Engineer: The target is a DUF2170 family protein from Halomonas, possibly a single domain of it.

Target sequence: MAPNDTQESGLSIAELFEILTRPERLPLEGGLAWPLGDFELDMRNHAIAMSLDDYSSLSMTITRQSEQWVVMAPIAPLAAVASPERFNAMALRLGMAIPLASIGLTEINGQDYYVAYGQLFAESKPASICSELHATAGAALQAAELLQDELR

Starting minibinder: MSISRERLKLIREFQIDILKSFGASERLVKFLLNEFEIALRYFAEENPPEEAEELWKEFKEKVEEAMA

In silico complex, binder last:
């Protein structure tokens, strides 16, 4: 006997938005607080755009798809990187060496950008989503800082 | 979410390889220390805090060796 098809599993994008914008949120059991910032819900695209106070007003997006969450934060435009070959090699190795985030290259507004990104199953616990937001934002900020000083 | 001891060891090996390949600049070392600390937090969800502290000390020693 098949169960009724009702809803996607896990939190919805709207439920996550309520969590992120509640003025009196408590830290998750086990230590991490949800990141502070400004959040904008886009129900059409099932996405939340954010600017994270904890990460120097870093722009980041989380999107809910049917089976996964996708988190993405811009690092730098490709055109602004003086040594792309060196950074590409490092970014590929970092993808193996970072617990929750990877670095990739994608087009944003017609321009290639290095991004930090992460993927979680739709059923992920709120604590895992919180951890992914911090991990992806932290990786993006630190990679951007590295590019300013180390790989110009 | 949790990270196994085996995954943590692989993360450590990959991070040390990055330092050897690109040099141990202050910003890169800070970046990798922060990332390993995150991995340790996940490890500690299902393992004793004392073991996580021991692994942190071992990692910092390996980073110092790679910087030398």
């Amino acid at each position: 006997m098949a169960p009724n098809d009702t809803q996607e599993s896990g939190l919805s994008i709207a439920e996550l938005f309520e969590i992120l914008t509640r003025p009196e949120r408590l830290p998750l059991e086990g230590g991490l607080a949800w990141p502070l910032g400004d959040f904008e819900l886009d129900m059409r695209n099932h996405a939340i755009a954010m600017s994270l106070d904890d990460y120097s007003s870093l722009s980041m997006t989380i999107t809910r798809q049917s089976e996964q969450w996708v988190v993405m934060a811009p690092i730098a435009p490709l055109a602004a990187v003086a040594s792309p070959e060196r950074f590409n090699a490092m970014a590929l190795r970092l993808g193996m060496a970072i617990p929750l985030a990877s670095i990739g290259l994608t087009e944003i507004n017609g321009q290639d950008y290095y991004v930090a990104y992460g993927q979680l199953f739709a059923e992920s616990k709120p604590a895992s989503i919180c951890s992914e937001l911090h991990a992806t934002a932290g990786a993006a900020l630190q990679a951007a800082e590295l590019l300013q000083d180390e790989l110009r | 979410m949790s990270i196994s001891r085996e995954r943590l060891k692989l993360i450590r090996e990959f991070q040390i390889d990055i330092l050897k390949s690109f040099g141990a600049s202050e910003r890169l070392v800070k970046f990798l220390l922060n990332e390993f600390e995150i991995a340790l937090r996940y490890f500690a969800e299902e393992n004793p805090p004392e073991e996580a502290e021991e692994l942190w000390k071992e990692f910092k020693e390996k980073v110092e060796e790679a910087m030398a």

Analyst: All structures and effects here are computed, with each outcome resting on a model's assessment of the interface rather than on a measurement.

Engineer: The first candidate makes the binder edits p.Met1Tyr and p.Glu35Gln. Met1, in a loop, touches target Leu100, and Glu35, in helix 2, touches target Ile98. What happens?

Analyst: Predicted affinity falls, so the starting design remains the parent. Both contacts persist and Gln35 hydrogen-bonds to target Gln142, but binder Asn34 loses its bond to that residue, and binder Gln15 its bond to the target backbone. The exchange may be a poor one.

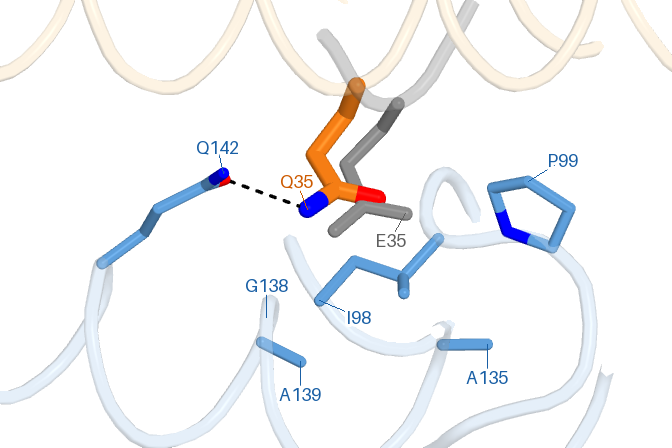
The edit p.Glu35Gln near target Ile98 and Gln142, with the old side chain gray, the new one orange and target residues blue. Throughout, dashed lines are the polar contacts of just the one model drawn; the text goes by what most predictions agree on, which may be fewer bonds.

Engineer: What about p.Gln15Ala with p.Glu35Lys? Gln15, in helix 1, hydrogen-bonds to the backbone of target Ala97, and Glu35 meets Ile98.

Analyst: That candidate ranks far lower. Ala15 cannot make the bond, while Lys35 reaches target Pro99 and Gln142. Binder Phe22 also loses its backbone bond to target Arg86. The charge reversal may be costly, though either edit could be responsible.

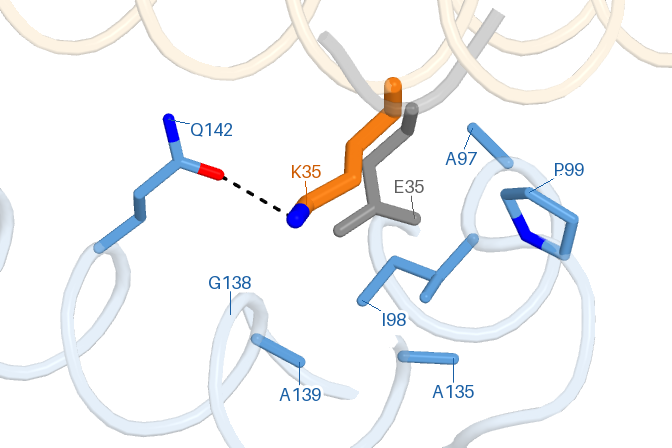
The edit p.Glu35Lys beside target Ile98, Pro99 and Gln142.

Engineer: And p.Met1Tyr with p.Glu45Val? Met1 lies against target Leu100, while Glu45, in helix 2, has no lasting target contact.

Analyst: This pair comes out ahead in the prediction and becomes the parent. Tyr1 still meets Leu100 and Val45 stays off the target, so the contacts don't explain the gain. Since Tyr1 is tolerated here, Gln35 looks the likelier problem in the first candidate.

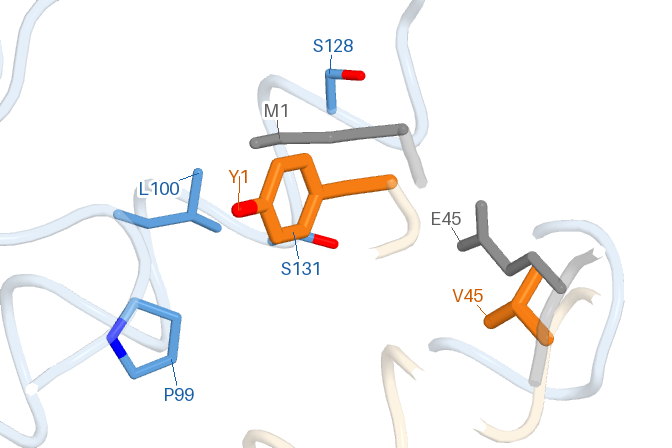
The edits p.Met1Tyr and p.Glu45Val, with target Pro99, Leu100, Ser128 and Ser131.

Engineer: Next come p.Phe14Trp and p.Phe22Leu, both in helix 1. Phe14 covers target Met96 and Ala97, and Phe22 sits against Arg86, Ala89, Met90 and Arg93.

Analyst: They are computed to be strongly unfavorable. The model cannot place the binder reliably, so there are no new contacts to interpret. Enlarging one hydrophobic side chain while shrinking another may spoil the helix's fit.

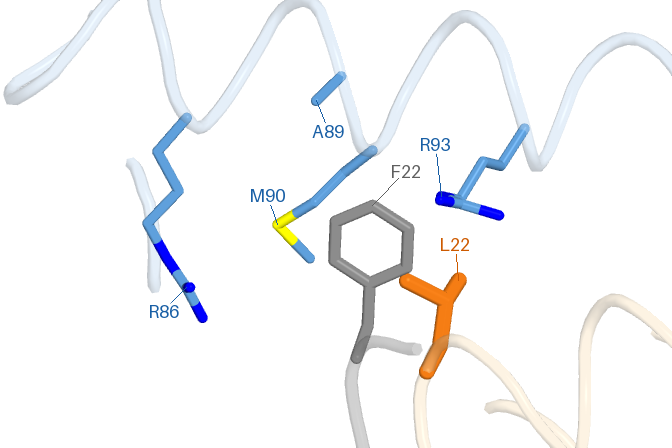
The edit p.Phe22Leu, with target Arg86, Ala89, Met90 and Arg93.

Engineer: How do p.Gln15Ser and p.Ser21Glu fare? In that same helix, Gln15 bonds to the backbone of target Ala97, and Ser21 only grazes Arg93.

Analyst: Predicted affinity rises, and both edits join the parent. Ser15 gives up the bond, but Glu21 forms a salt bridge with Arg93. Binder Ile3, Ile11 and Phe31 gain contacts with target Pro99, Ala97 and Ile98, respectively, while Phe14 leaves Ala97 and Phe22 leaves Arg86. Pairing opposite charges plausibly helps, though neither edit is isolated.

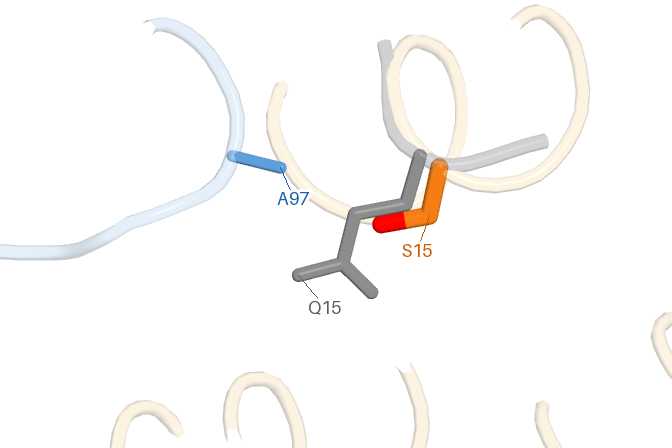
The edit p.Gln15Ser beside target Ala97.

Engineer: Take p.Asn34Glu and p.Glu35Gln, in helix 2. Asn34 hydrogen-bonds to target Gln142, and Glu35 rests against Ile98.

Analyst: These are expected to reduce affinity. Gln35 takes over the bond to Gln142, and Glu34 sits near target Glu145, where the two negative charges probably repel.

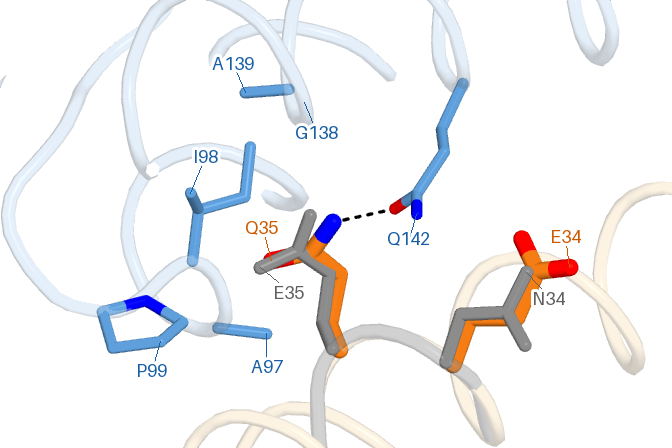
The edits p.Asn34Glu and p.Glu35Gln near target Ile98, Pro99 and Gln142.

Engineer: What of p.Ser25Thr and p.Lys62Arg? Ser25, in a loop, brushes target Asp149, and Lys62, in helix 3, makes no consistent contact.

Analyst: Predicted affinity is essentially unchanged, and the parent stays. Thr25 remains marginal and Arg62 stays off the target, as one might expect of conservative edits away from the main interface.

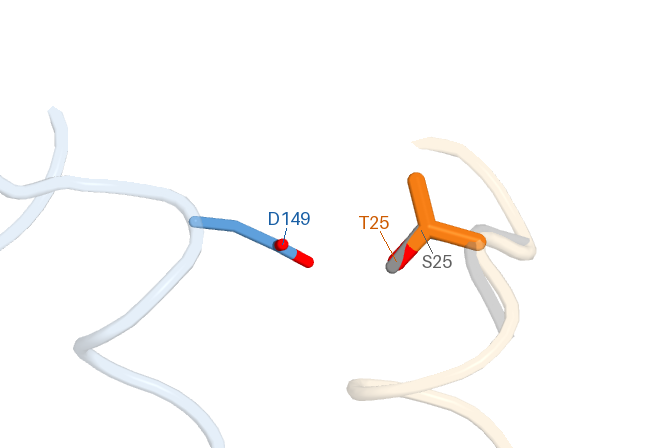
The edit p.Ser25Thr near target Asp149.

Engineer: Then p.Glu21Tyr with p.Ala39Phe? Glu21 pairs with target Arg93, and Ala39, in helix 2, just reaches Pro99.

Analyst: The candidate comes out behind in the prediction. Phe39 spreads over target Ala97, Ile98 and Pro99, while Tyr21 touches Arg93 without a salt bridge and binder Ile3 leaves Pro99. The added packing apparently fails to cover those losses.

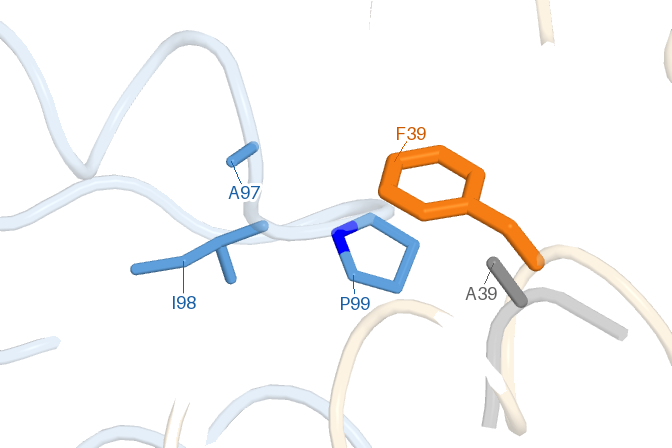
The edit p.Ala39Phe beside target Ala97, Ile98 and Pro99.

Engineer: Consider p.Ile3Gly and p.Phe22Met. Ile3, in the opening loop, touches target Pro99, and Phe22 contacts Ala89, Met90 and Arg93.

Analyst: Predicted affinity falls sharply. Gly3 loses its contact, and Met22 trades target Ala89 for Leu94. A flexible chain may fill this site less well than a flat ring, although the glycine could also contribute.

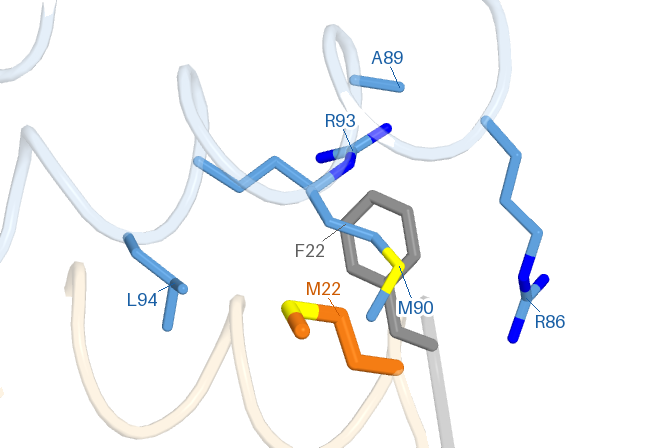
The edit p.Phe22Met among target Ala89, Met90, Arg93 and Leu94.

Engineer: And p.Glu21Leu plus p.Phe31Trp? Glu21 has its bridge to target Arg93, while Phe31, in helix 2, nestles among Leu94, Ile98, Gln142, Ala143 and Leu146.

Analyst: It ranks lower than the parent. Trp31 also reaches target Ile103 and Ala139, but binder Asn34 loses Gln142, and Leu21 can only lean on Arg93. The larger ring may unsettle its neighbor, and the missing charge probably costs something too.

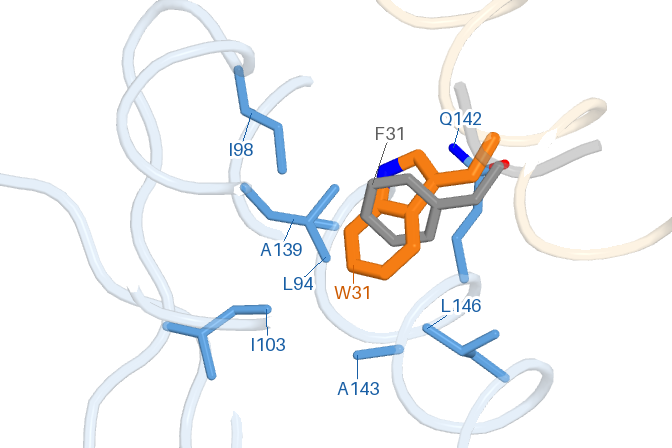
The edit p.Phe31Trp among target Leu94, Ile98, Ile103, Ala139 and Leu146.

Engineer: Now p.Arg27Ile and p.Glu35Arg. Arg27, in helix 2, forms a salt bridge with target Asp149, bonds to the backbone of Glu145, and touches Leu146 and Gln148. Glu35 contacts Ile98.

Analyst: The pair is expected to reduce affinity greatly. Ile27 stays against that acidic stretch but has no polar group to offer it, a likely cost. Arg35 bonds to target Gln142, and binder Asn34 again loses its own bond there.

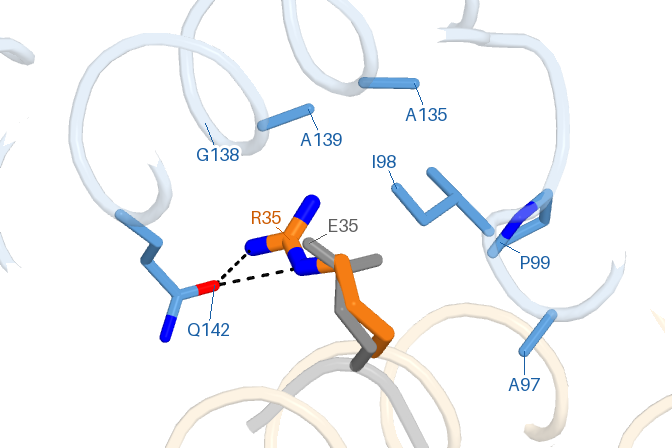
The edit p.Glu35Arg near target Ile98, Gly138 and Gln142.

Engineer: What follows from p.Ile18Phe with p.Phe22His? Ile18, in helix 1, meets target Arg93 and Leu94, and Phe22 lies over Ala89, Met90 and Arg93.

Analyst: A large drop in predicted affinity. Phe18 extends to target Met90, while His22 keeps only a faint contact with Arg93. The bulkier neighbor may crowd it out, or its polar ring may suit the patch poorly.

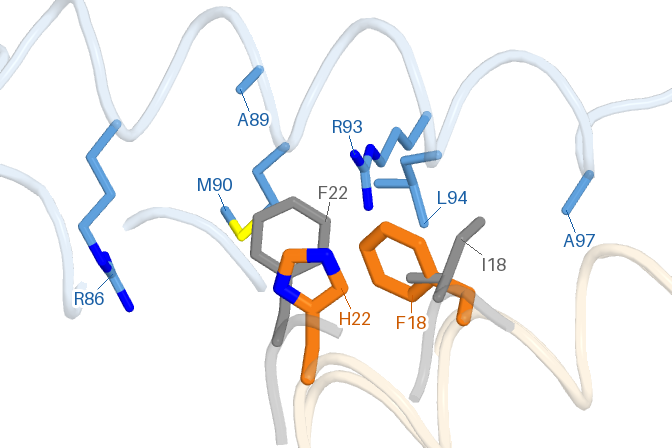
The edits p.Ile18Phe and p.Phe22His beside target Met90, Arg93 and Leu94.

Engineer: How about p.Glu21Gly and p.Phe31Tyr? Glu21 pairs with target Arg93, and Phe31 fills the pocket lined by Leu94, Ile98 and Leu146.

Analyst: This one comes out far behind in the prediction. Tyr31 hydrogen-bonds to the backbone of target Ala139 but leaves Leu94, suggesting that the hydroxyl shifts the ring. Gly21 removes the salt bridge and may loosen helix 1.

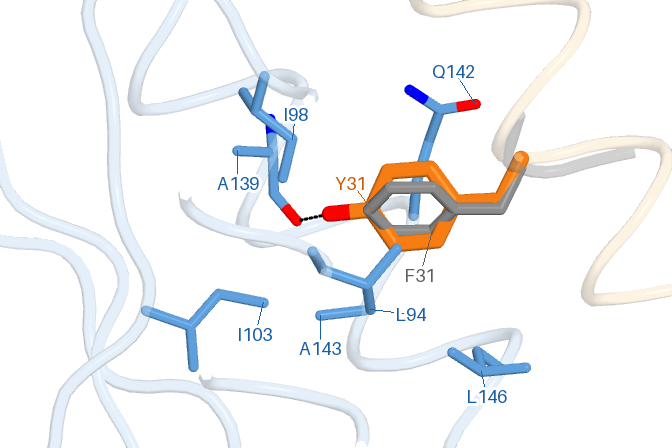
The edit p.Phe31Tyr, with target Leu94, Ile98, Ala139 and Leu146.

Engineer: Next are p.Phe22Val and p.Lys30Ile. Phe22 covers target Ala89, Met90 and Arg93, and Lys30, in helix 2, makes a salt bridge with Glu145.

Analyst: Together they are computed to be very unfavorable. Val22 seems too short, only skimming Met90 and Arg93, and Ile30 loses the bridge and scarcely reaches target Gln142. Each helix gives up an interaction, so both edits may matter.

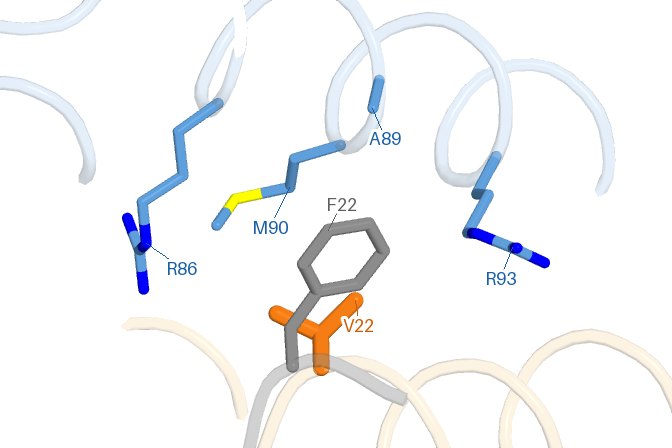
The edit p.Phe22Val near target Ala89, Met90 and Arg93.

Engineer: And p.Phe14Tyr with p.Leu32Phe? Phe14 touches target Met96, and Leu32, in helix 2, touches Leu94.

Analyst: The candidate ranks much lower. Both contacts survive, Phe32 adds target Ala97, and binder Tyr42 gains a backbone bond to target Ser131. The contacts leave this loss unexplained.

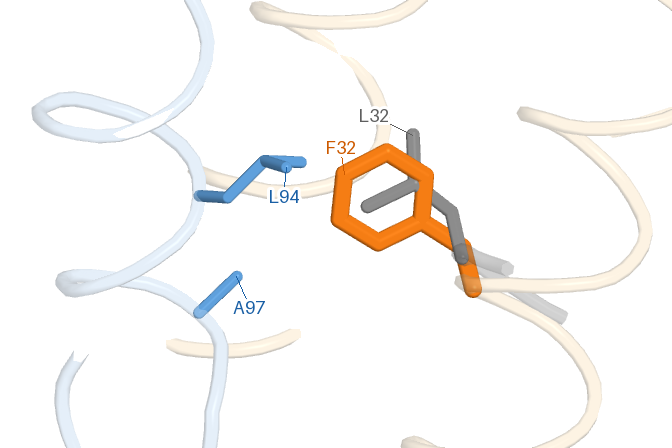
The edit p.Leu32Phe beside target Leu94 and Ala97.

Engineer: What about p.Phe14Leu and p.Phe22His? The parent's rings sit on target Met96 and on Ala89, Met90 and Arg93, respectively.

Analyst: Predicted affinity falls steeply. Leu14 keeps Met96, and this time His22 retains the phenylalanine's partners and adds a hydrogen bond to Arg93. Contacts alone don't account for it, but every replacement of Phe22 so far accompanies a large loss, hinting that its broad nonpolar face matters.

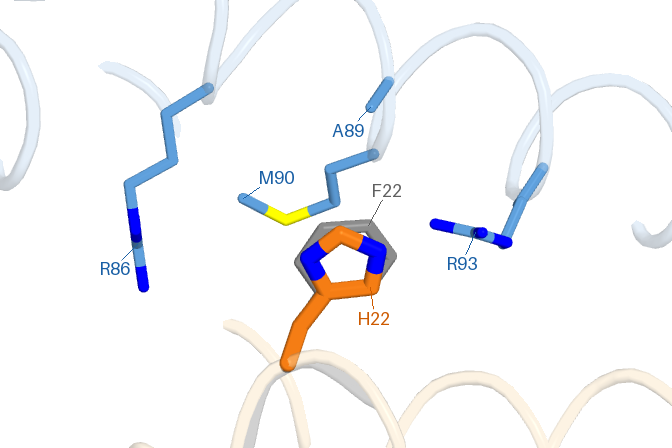
The edit p.Phe22His beside target Ala89, Met90 and Arg93.

Engineer: Take p.Arg27Met with p.Phe31Tyr. Arg27 engages target Asp149 and the Glu145 backbone, and Phe31 occupies the pocket by Leu94.

Analyst: They are expected to reduce affinity substantially. Met27 touches Glu145 and Asp149 with neither polar interaction. Tyr31 again exchanges Leu94 for a bond to the backbone of target Ala139, which suggests that bond is poor compensation.

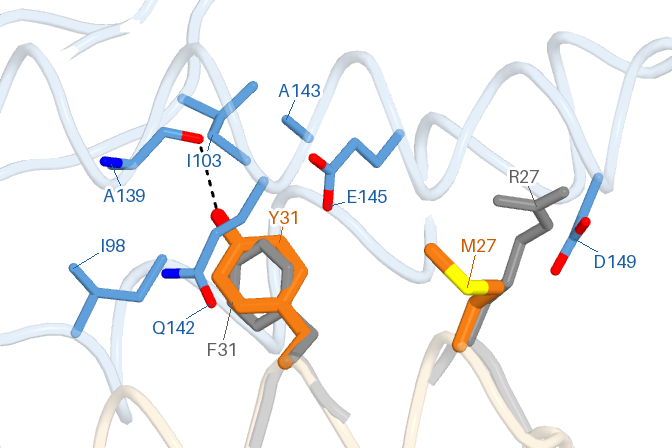
The edits p.Arg27Met and p.Phe31Tyr near target Ala139, Glu145 and Asp149.

Engineer: And p.Phe14Ile with p.Glu35Lys? Phe14 rests on target Met96, and Glu35 on Ile98.

Analyst: That ranks lower, so the parent stands. Both contacts remain and Lys35 bonds to target Gln142, but binder Lys30 loses its bridge to target Glu145, and binder Phe22 shifts from target Arg93 to Arg86. These disturbances may outweigh the new bond.

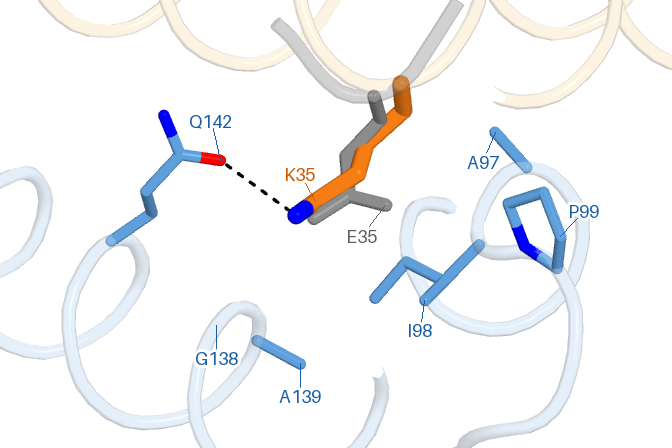
The edit p.Glu35Lys near target Ile98 and Gln142.

Engineer: Which design is best overall?

Analyst: The fifth candidate, carrying p.Met1Tyr, p.Gln15Ser, p.Ser21Glu and p.Glu45Val. It ranks far higher than the start, with a confidently predicted interface.

Final sequence: YSISRERLKLIREFSIDILKEFGASERLVKFLLNEFEIALRYFAVENPPEEAEELWKEFKEKVEEAMA

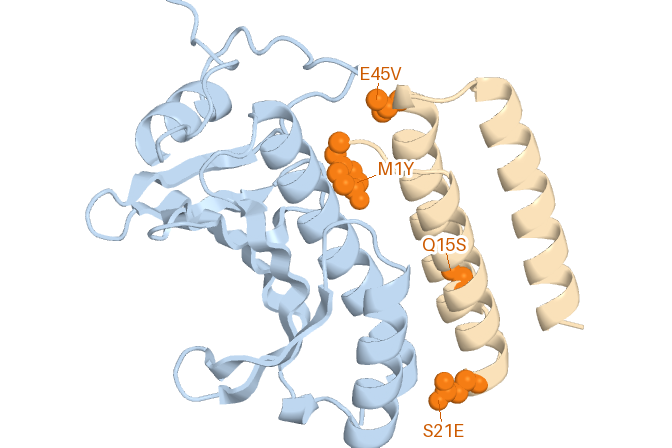
The final complex, with the target pale blue, the binder pale orange and the side chains that differ from the start as orange spheres.

Engineer: So what does this target want from a binder?

Analyst: The predictions favor a hydrophobic center flanked by complementary charges, though paired edits make each position's role an inference. Binder Phe22 covers target Ala89, Met90 and Arg93, and binder Phe31 fills the pocket among target Leu94, Ile98 and Leu146. Both appear to need a plain phenyl ring. Binder Phe14, Ile18 and Leu32 add nonpolar contact around target Met96 and Leu94, while binder Tyr1, Ile3 and Tyr42 cover target Pro99 and Leu100.

At the edges, the predictions favor an acid at binder position 21 facing target Arg93, and bases at 27 and 30 facing target Asp149 and Glu145. They also favor keeping Glu35 and leaving the bond with target Gln142 to binder Asn34. They argue against an acid at 34, trading salt bridges for hydrophobic contact, and enlarging or adding polarity to the central side chains merely to gain a contact or hydrogen bond.